# Side-chain replacements in a nanobody against a Sphingobacterium glycosyltransferase

The target is a Sphingobacterium glycosyltransferase involved in cell wall biosynthesis.

Target sequence: MSMKLSIITVNLNDKKGLDATITSVINQTFQQFEYIVVDGLSNDGSLSLLESCSRINNWISEKDKGVYDAMNKGINMASGEYLLFLNSGDFLNTEHTLKNIVPHLLNTDIIYGDLIFDDQKHPHVYRYPDKLTVEFLFEASLGHPATFIRRDLFKQVGNYDTNYKIISDWVFFLRCILKECATTKHIDQIISVFDTNGMSSDPNNSNKITNERFHFLSNEFPLFYEEHLTHKANKQALTRIKSSKGFRLLKKLGVKKFQ

Starting nanobody, numbered sequentially along the chain: EVQLLESGGGEVQPGGSLRLSCAASGFTYDYYNDSWYRQAPGKQREWVSVINFGGRTYYAESVKGRFTISRDNAKNTLYLQMSSLRAEDTAVYYCVRVVFSREFGPGGVRAYWGQGTLVTVKP

The predicted pose of the binder on its target:
Amino acid sequence: MSMKLSIITVNLNDKKGLDATITSVINQTFQQFEYIVVDGLSNDGSLSLLESCSRINNWISEKDKGVYDAMNKGINMASGEYLLFLNSGDFLNTEHTLKNIVPHLLNTDIIYGDLIFDDQKHPHVYRYPDKLTVEFLFEASLGHPATFIRRDLFKQVGNYDTNYKIISDWVFFLRCILKECATTKHIDQIISVFDTNGMSSDPNNSNKITNERFHFLSNEFPLFYEEHLTHKANKQALTRIKSSKGFRLLKKLGVKKFQ
Amino acid sequence: EVQLLESGGGEVQPGGSLRLSCAASGFTYDYYNDSWYRQAPGKQREWVSVINFGGRTYYAESVKGRFTISRDNAKNTLYLQMSSLRAEDTAVYYCVRVVFSREFGPGGVRAYWGQGTLVTVKP
């Protein structure tokens, strides 16, 4: 294997974000990686950045059918053992980020670090758990721009599913980890800064996210999903019972069954 | 209905110690990071420490070795034990809970802030 890492940036009409992302990549003290940019046929001057940046090993500009379609083009262009998706507006945390993480890119299918969530003026450090559980994977996700994915997983599982417009990264991780038993490892390092300003939530996306999640879980993990819902309901009922006056009285009196 | 209530701030001599507390209530999500931030007068808010869902702790370089973050899950209370305090530690300290859930849309996080508690280290 001649190349350890490919970084893939996708961009659509976000020249400012693209510039920040590229700058963070070219300023890394470690430079032994492939850098790929997939542009969605932007018309905001983004192409001038791509044309002027000799560090980019390969780039294309053409229409795409959404962000995951663009990521899949990047996967097909990539030759690195591990892939990192660092989309326009997201950037590597420090100039030493890759130097410190690359020695860990071996023997594991999915290697994830931590993320800074930049909520406008208030950056928040988000540290992911060392141990992943079914409940965590169902309710949350890994930080996609902080996660290094072994490229061969895409051959094994398939590329990002473009039928999911919003949650396809989460879908991919669940398929890898829960169906294909992909190995995972947490690296105790902040990898990237996630820019929420470039990915501002559309309030109308909430219903679409809920529908996509329900469709995916009920079709591909029906037994796990039903058990998860049952456990949630039981947990809520137990919490309600434990907060009741009757329960609290019996606990105060030392009744063993109510401890 | 979610609440974060800080307490334990006050005045202290250089080299002294304080323990801040943050009581959390009304949260229904299990996956969160709890943090302390601080803001000195006229300065930007800065991150101090975080404890993740699994209990692992992280510190800003300026406080490493002097501050200890901890959490009592039974009491749903976050703590910051501060020792070897210096004048530059004077700030309003904020308790922050960052909750991760896919139901919050793209990015899937939401931050909740306490009102802050003032720590003053006398010259």

All structures and binding outcomes here are computed predictions, not measurements.

## Round 1: R56K

The binder's R56, in CDR2, forms salt bridges with target D130 and D188. Replacing it with lysine is predicted to be advantageous, and this variant becomes the baseline. K56 keeps both bridges, so the contacts don't explain the gain, though its compact charged tip may fit better between the carboxylates.

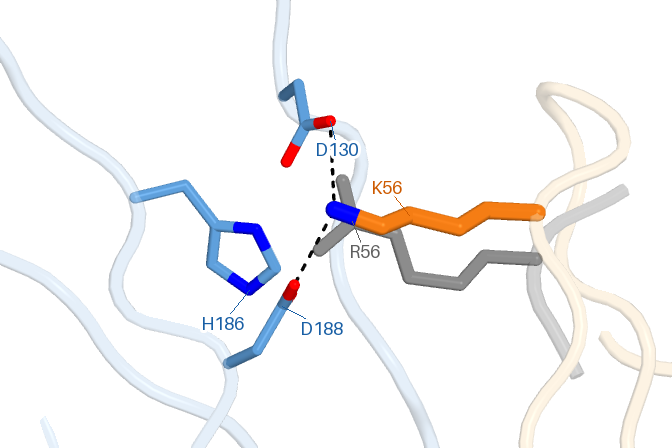
R56K, with the old side chain in gray, the new one in orange, and target D130, H186 and D188 in blue. Each close-up shows one of several predicted models, with close polar atoms joined by dashes; some don't hold up in repeat predictions, and the text doesn't count them.

## Round 2: Y31F

In CDR1, Y31 lies against target E135, F136 and E139 and hydrogen-bonds to the F136 backbone. Phenylalanine is predicted to be tolerated, leaving the baseline as it is. The ring keeps the same neighbours without that bond, which suggests that packing matters more here than the hydroxyl.

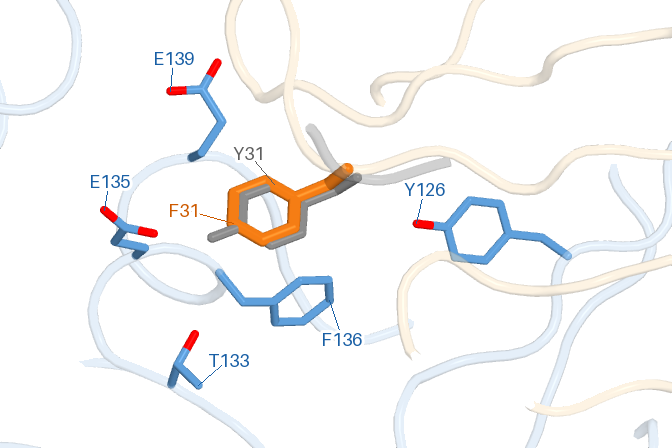
Y31F beside target E135, F136 and E139.

## Round 3: P106A

P106, in CDR3, rests on target M199 and I209. The alanine variant is expected to bind about as well and is not kept. A106 only grazes target T196 and S200, so the proline's packing probably contributes little.

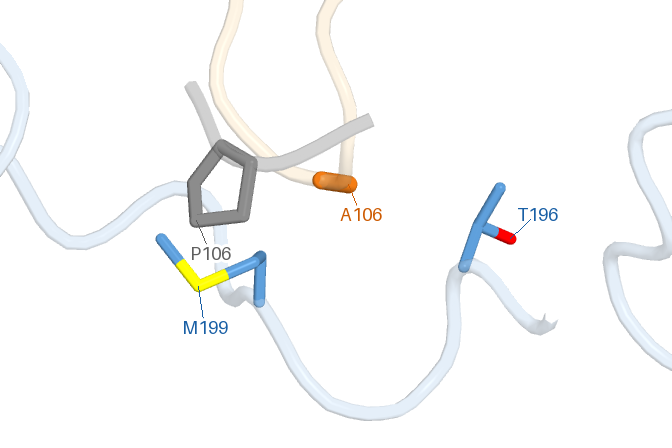
P106A near target T196 and M199, with the old binder superimposed on the new pose.

## Round 4: Y31F and Y58H

Y31F, at the target's E135/F136 patch, is now paired with histidine in place of CDR2's Y58, which contacts target R127 and hydrogen-bonds to D188. The pair is predicted to be tolerated, and the baseline stands. F31 keeps its packing and makes a backbone hydrogen bond to target Y126. H58 reproduces the tyrosine's contacts, so another polar ring can apparently do that job.

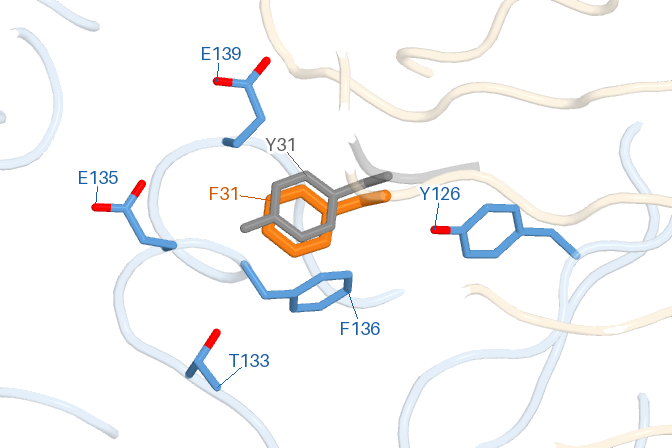
Y31F among target Y126, E135, F136 and E139.

## Round 5: K56H and P106W

Histidine replaces the lysine bridging target D130 and D188, while tryptophan replaces the proline on target M199 and I209. The result is expected to be a weaker binder and is set aside. H56 touches D130 but forms neither salt bridge. W106 spreads across target Y68, I166, F194 and S200, and binder E103 gains a bridge to target R213. The lost charge pairs may outweigh these additions.

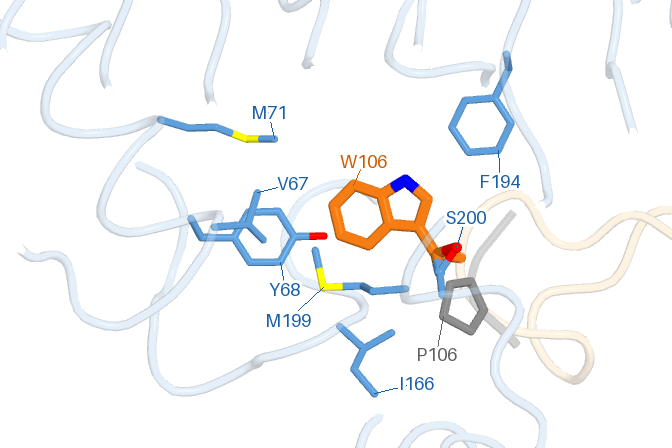
P106W with target Y68, I166, F194 and S200.

## Round 6: K56H

Here the lysine between target D130 and D188 is the only residue changed. This replacement is predicted to be severely damaging, so K56 stays. Histidine, shorter and mostly neutral, scarcely reaches D130, supporting the idea that this acidic pair needs a positive charge. Since the loss was smaller with P106W present, the tryptophan probably compensated in part.

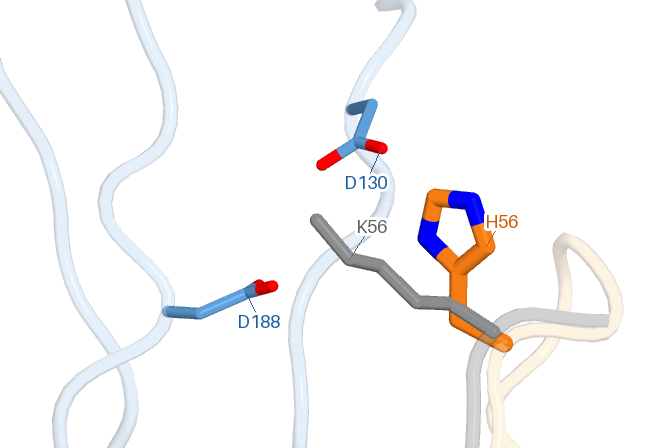
K56H opposite target D130 and D188.

## Round 7: D30N and Y31R

Both replacements fall in CDR1, where D30 pairs with target K235 and Y31 covers target E135, F136 and E139. The variant is expected to be a far weaker binder and is dropped. It cannot be placed reliably on the target, so there are no new contacts to interpret. Losing the salt bridge, the aromatic ring or both could be responsible.

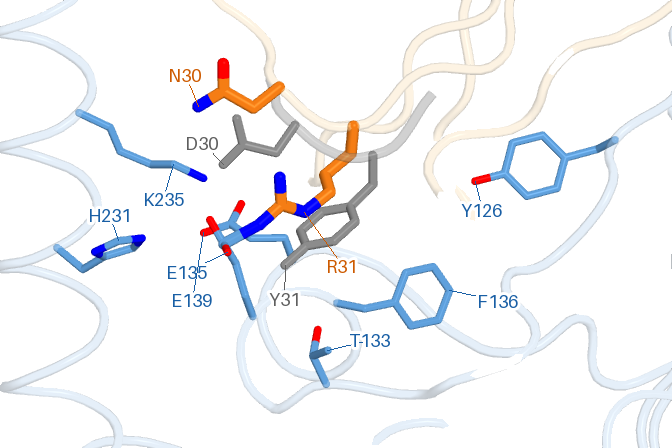
D30N and Y31R with target E135, F136, E139 and K235.

## Round 8: S101R

S101, in CDR3, hydrogen-bonds to target E139. Arginine is predicted to be tolerated, and the baseline keeps serine. R101 forms a salt bridge with E139 but also approaches target K232, which loses its bridge to binder E103. With both charges on this patch, gain and cost plausibly cancel.

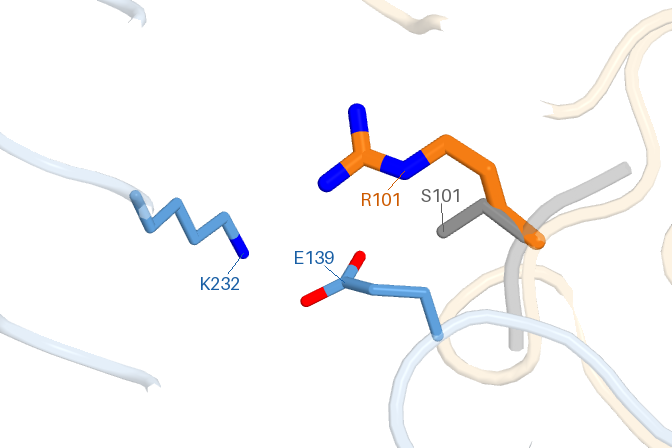
S101R near target E139 and K232.

## Round 9: N33V and R110S

CDR1's N33 sits against target Y126 and hydrogen-bonds to the R127 backbone, while CDR3's R110 just brushes target S200. Predicted binding is essentially unchanged, and neither replacement is retained. V33 keeps the Y126 contact without the bond, and S110 has no consistent partner. Neither that bond nor the arginine appears essential.

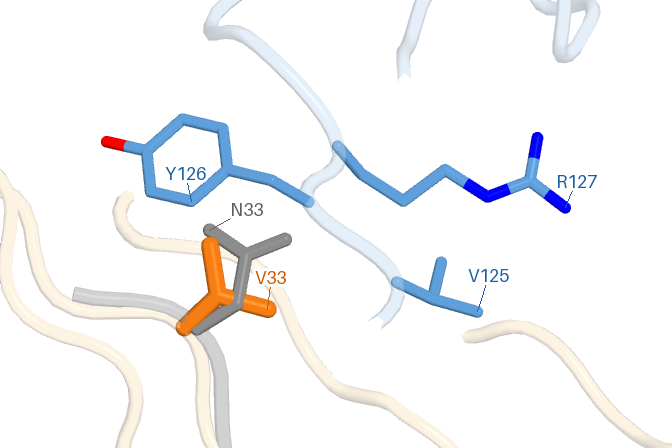
N33V alongside target V125, Y126 and R127.

## Round 10: F100T

The ring of F100, in CDR3, leans on target Y126 and A140. Threonine is predicted to be tolerated, with no change of baseline. T100 touches only Y126, suggesting that a large aromatic side chain is dispensable here.

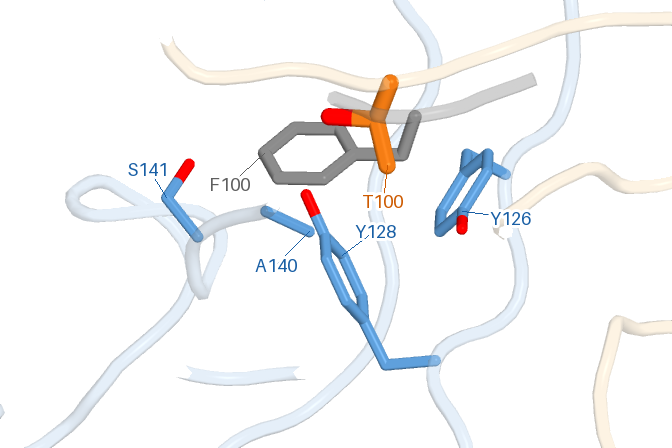
F100T with target Y126, Y128, A140 and S141.

## Round 11: R102I and P106Q

In CDR3, R102 lies against target A140, W170 and R213, pairs with D169 and shares a backbone hydrogen bond with E139. Binder P106 contacts target M199 and I209. Together the replacements are expected to give a stronger binder, and both enter the baseline.

I102 gives up the salt bridge but keeps the backbone bond, nestling among target E139, I167, W170 and R213. Q106 makes only glancing contacts. A hydrophobic side chain may suit I167 and W170 while sparing R213 a positive neighbour, although neither replacement is tested alone.

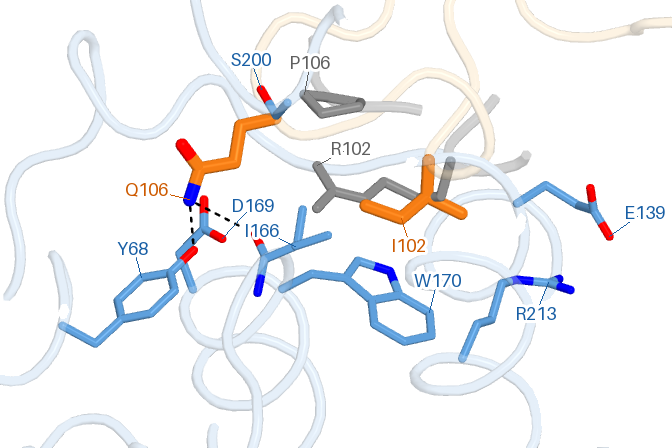
R102I and P106Q with target E139, D169, W170, S200 and R213.

## Round 12: Y58E

The binder's Y58 lies across target R127 and D188, hydrogen-bonding to the latter. Glutamate is predicted to be damaging, so tyrosine remains. E58 gains a salt bridge to R127 but loses D188, and binder N33 loses its hold on target Y126 and R127. An acid is probably a poor substitute for a polar ring so close to D188.

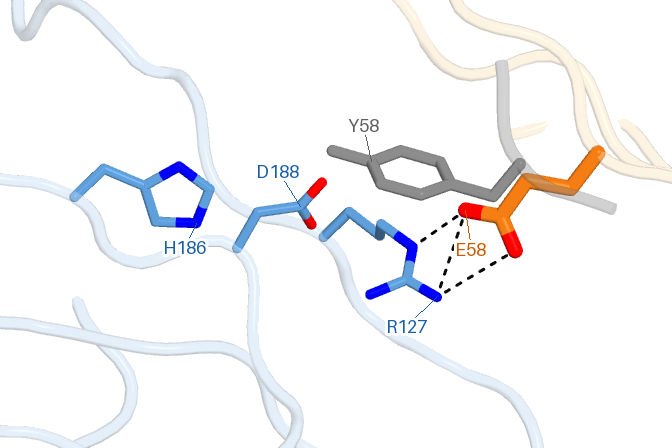
Y58E beside target R127, H186 and D188.

## Round 13: N52E and V96N

N52, in CDR2, contacts target R127, and V96, at the base of CDR3, lightly touches target H124. The combination is predicted to be highly damaging and is discarded. Both new residues keep those contacts, so the local picture explains little, but binder D30 loses its bridge to target K235. A new charge or a polar group at the loop base might shift how the nanobody sits.

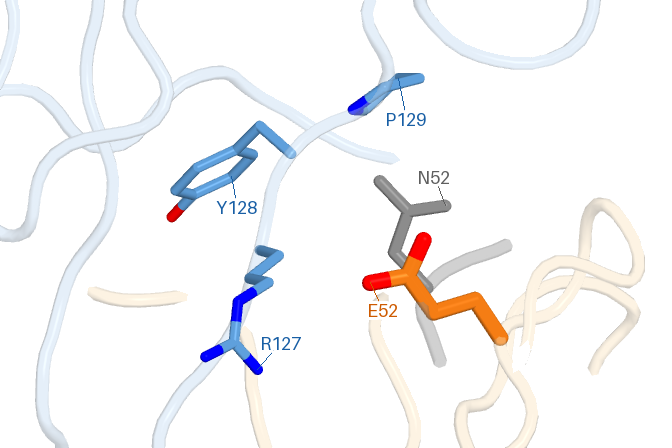
N52E with target R127, Y128 and P129.

## Round 14: F100P

In the current baseline, F100 touches target F117, Y126, Y128, A140 and S141. Proline is predicted to be advantageous and is carried forward. P100 contacts only Y126 and A140, while binder Y31 gains a hydrogen bond to target T133. Threonine was neutral on an earlier baseline, so smaller size alone seems an unlikely explanation. Proline may instead hold CDR3 in a suitable shape.

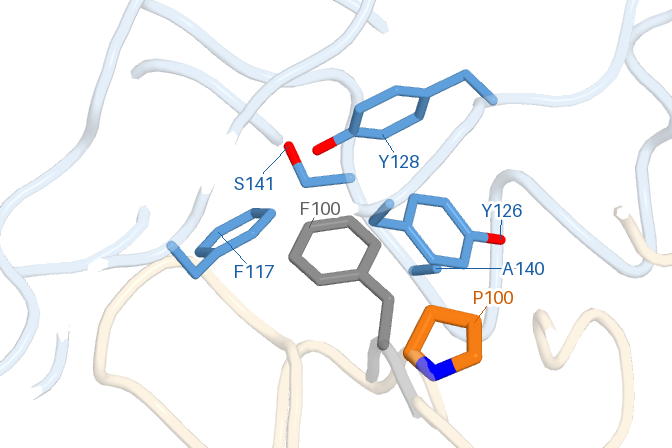
F100P among target F117, Y126, Y128, A140 and S141.

## Round 15: E103L

CDR3's E103 hydrogen-bonds to target T210 and pairs with target R213. With leucine, the nanobody is expected to be neither stronger nor weaker, and glutamate stays. L103 merely skims target I209, T210 and R213. The polar bonds may do little more than repay the cost of stripping water from the glutamate.

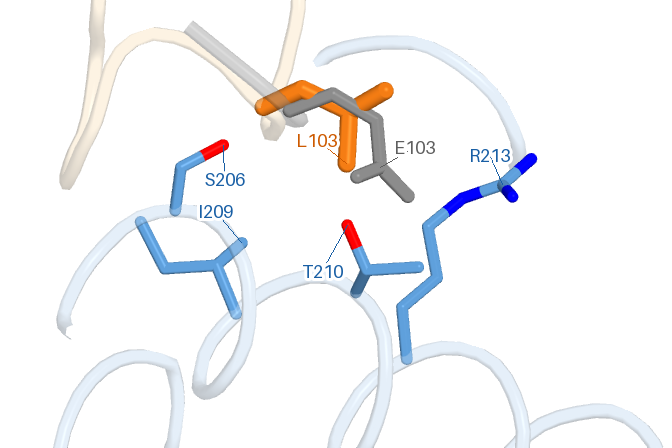
E103L near target I209, T210 and R213.

## Round 16: N33Y

The binder's N33 now fits against target Y126 and R127 and bonds to the R127 backbone. Tyrosine is expected to make a much weaker binder and is not adopted. Y33 preserves these contacts, but binder Y37 and V50 lose contacts with target V125, and binder K56 loses its bridge to target D130. Since valine was tolerated, bulk is the likely problem, with the ring perhaps levering neighbouring surfaces apart.

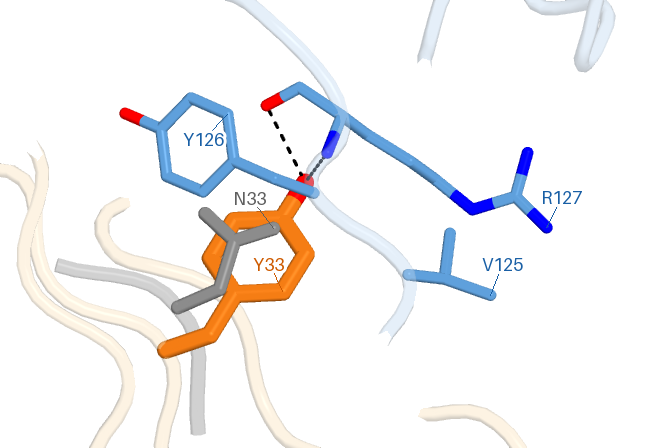
N33Y against target V125, Y126 and R127.

## The resulting design

The best design carries R56K, F100P, R102I and P106Q, and is expected to be a far stronger binder than the starting nanobody.

Final sequence: EVQLLESGGGEVQPGGSLRLSCAASGFTYDYYNDSWYRQAPGKQREWVSVINFGGKTYYAESVKGRFTISRDNAKNTLYLQMSSLRAEDTAVYYCVRVVPSIEFGQGGVRAYWGQGTLVTVKP

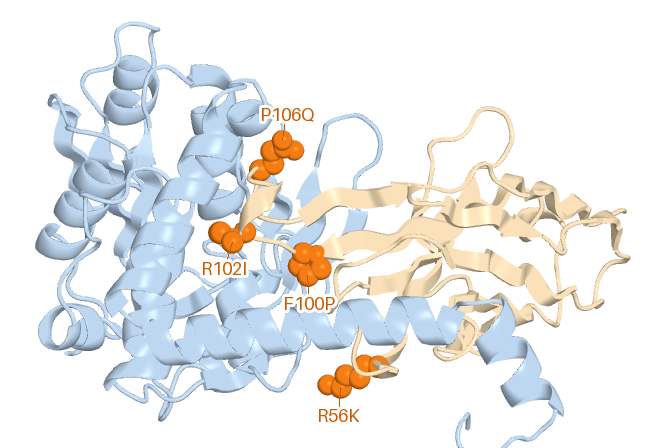
The whole final complex, with the target in pale blue, the binder in pale orange and the side chains that differ from the start as orange spheres.

## What this target wants from a binder

The predictions favor a positive charge at binder position 56, preferably lysine, to span target D130 and D188. Beside it, position 58 suits a ring that can hydrogen-bond. In CDR1, they favor an aromatic ring at 31 against target F136 and a small residue at 33 against target Y126. Binder Y37, V50 and V98 also line the target's H124–Y126 strand, though their preferences are untested.

In CDR3, the favored combination is proline at 100 with isoleucine at 102, facing target I167 and W170, and glutamine at 106. Positions 101, 103 and 106 appear permissive.

The predictions argue against histidine at 56, glutamate at 58 and a bulky ring at 33, as well as the pairs D30N with Y31R and N52E with V96N. They also give little reason to add a salt bridge where the new charge lands beside a like charge on the target.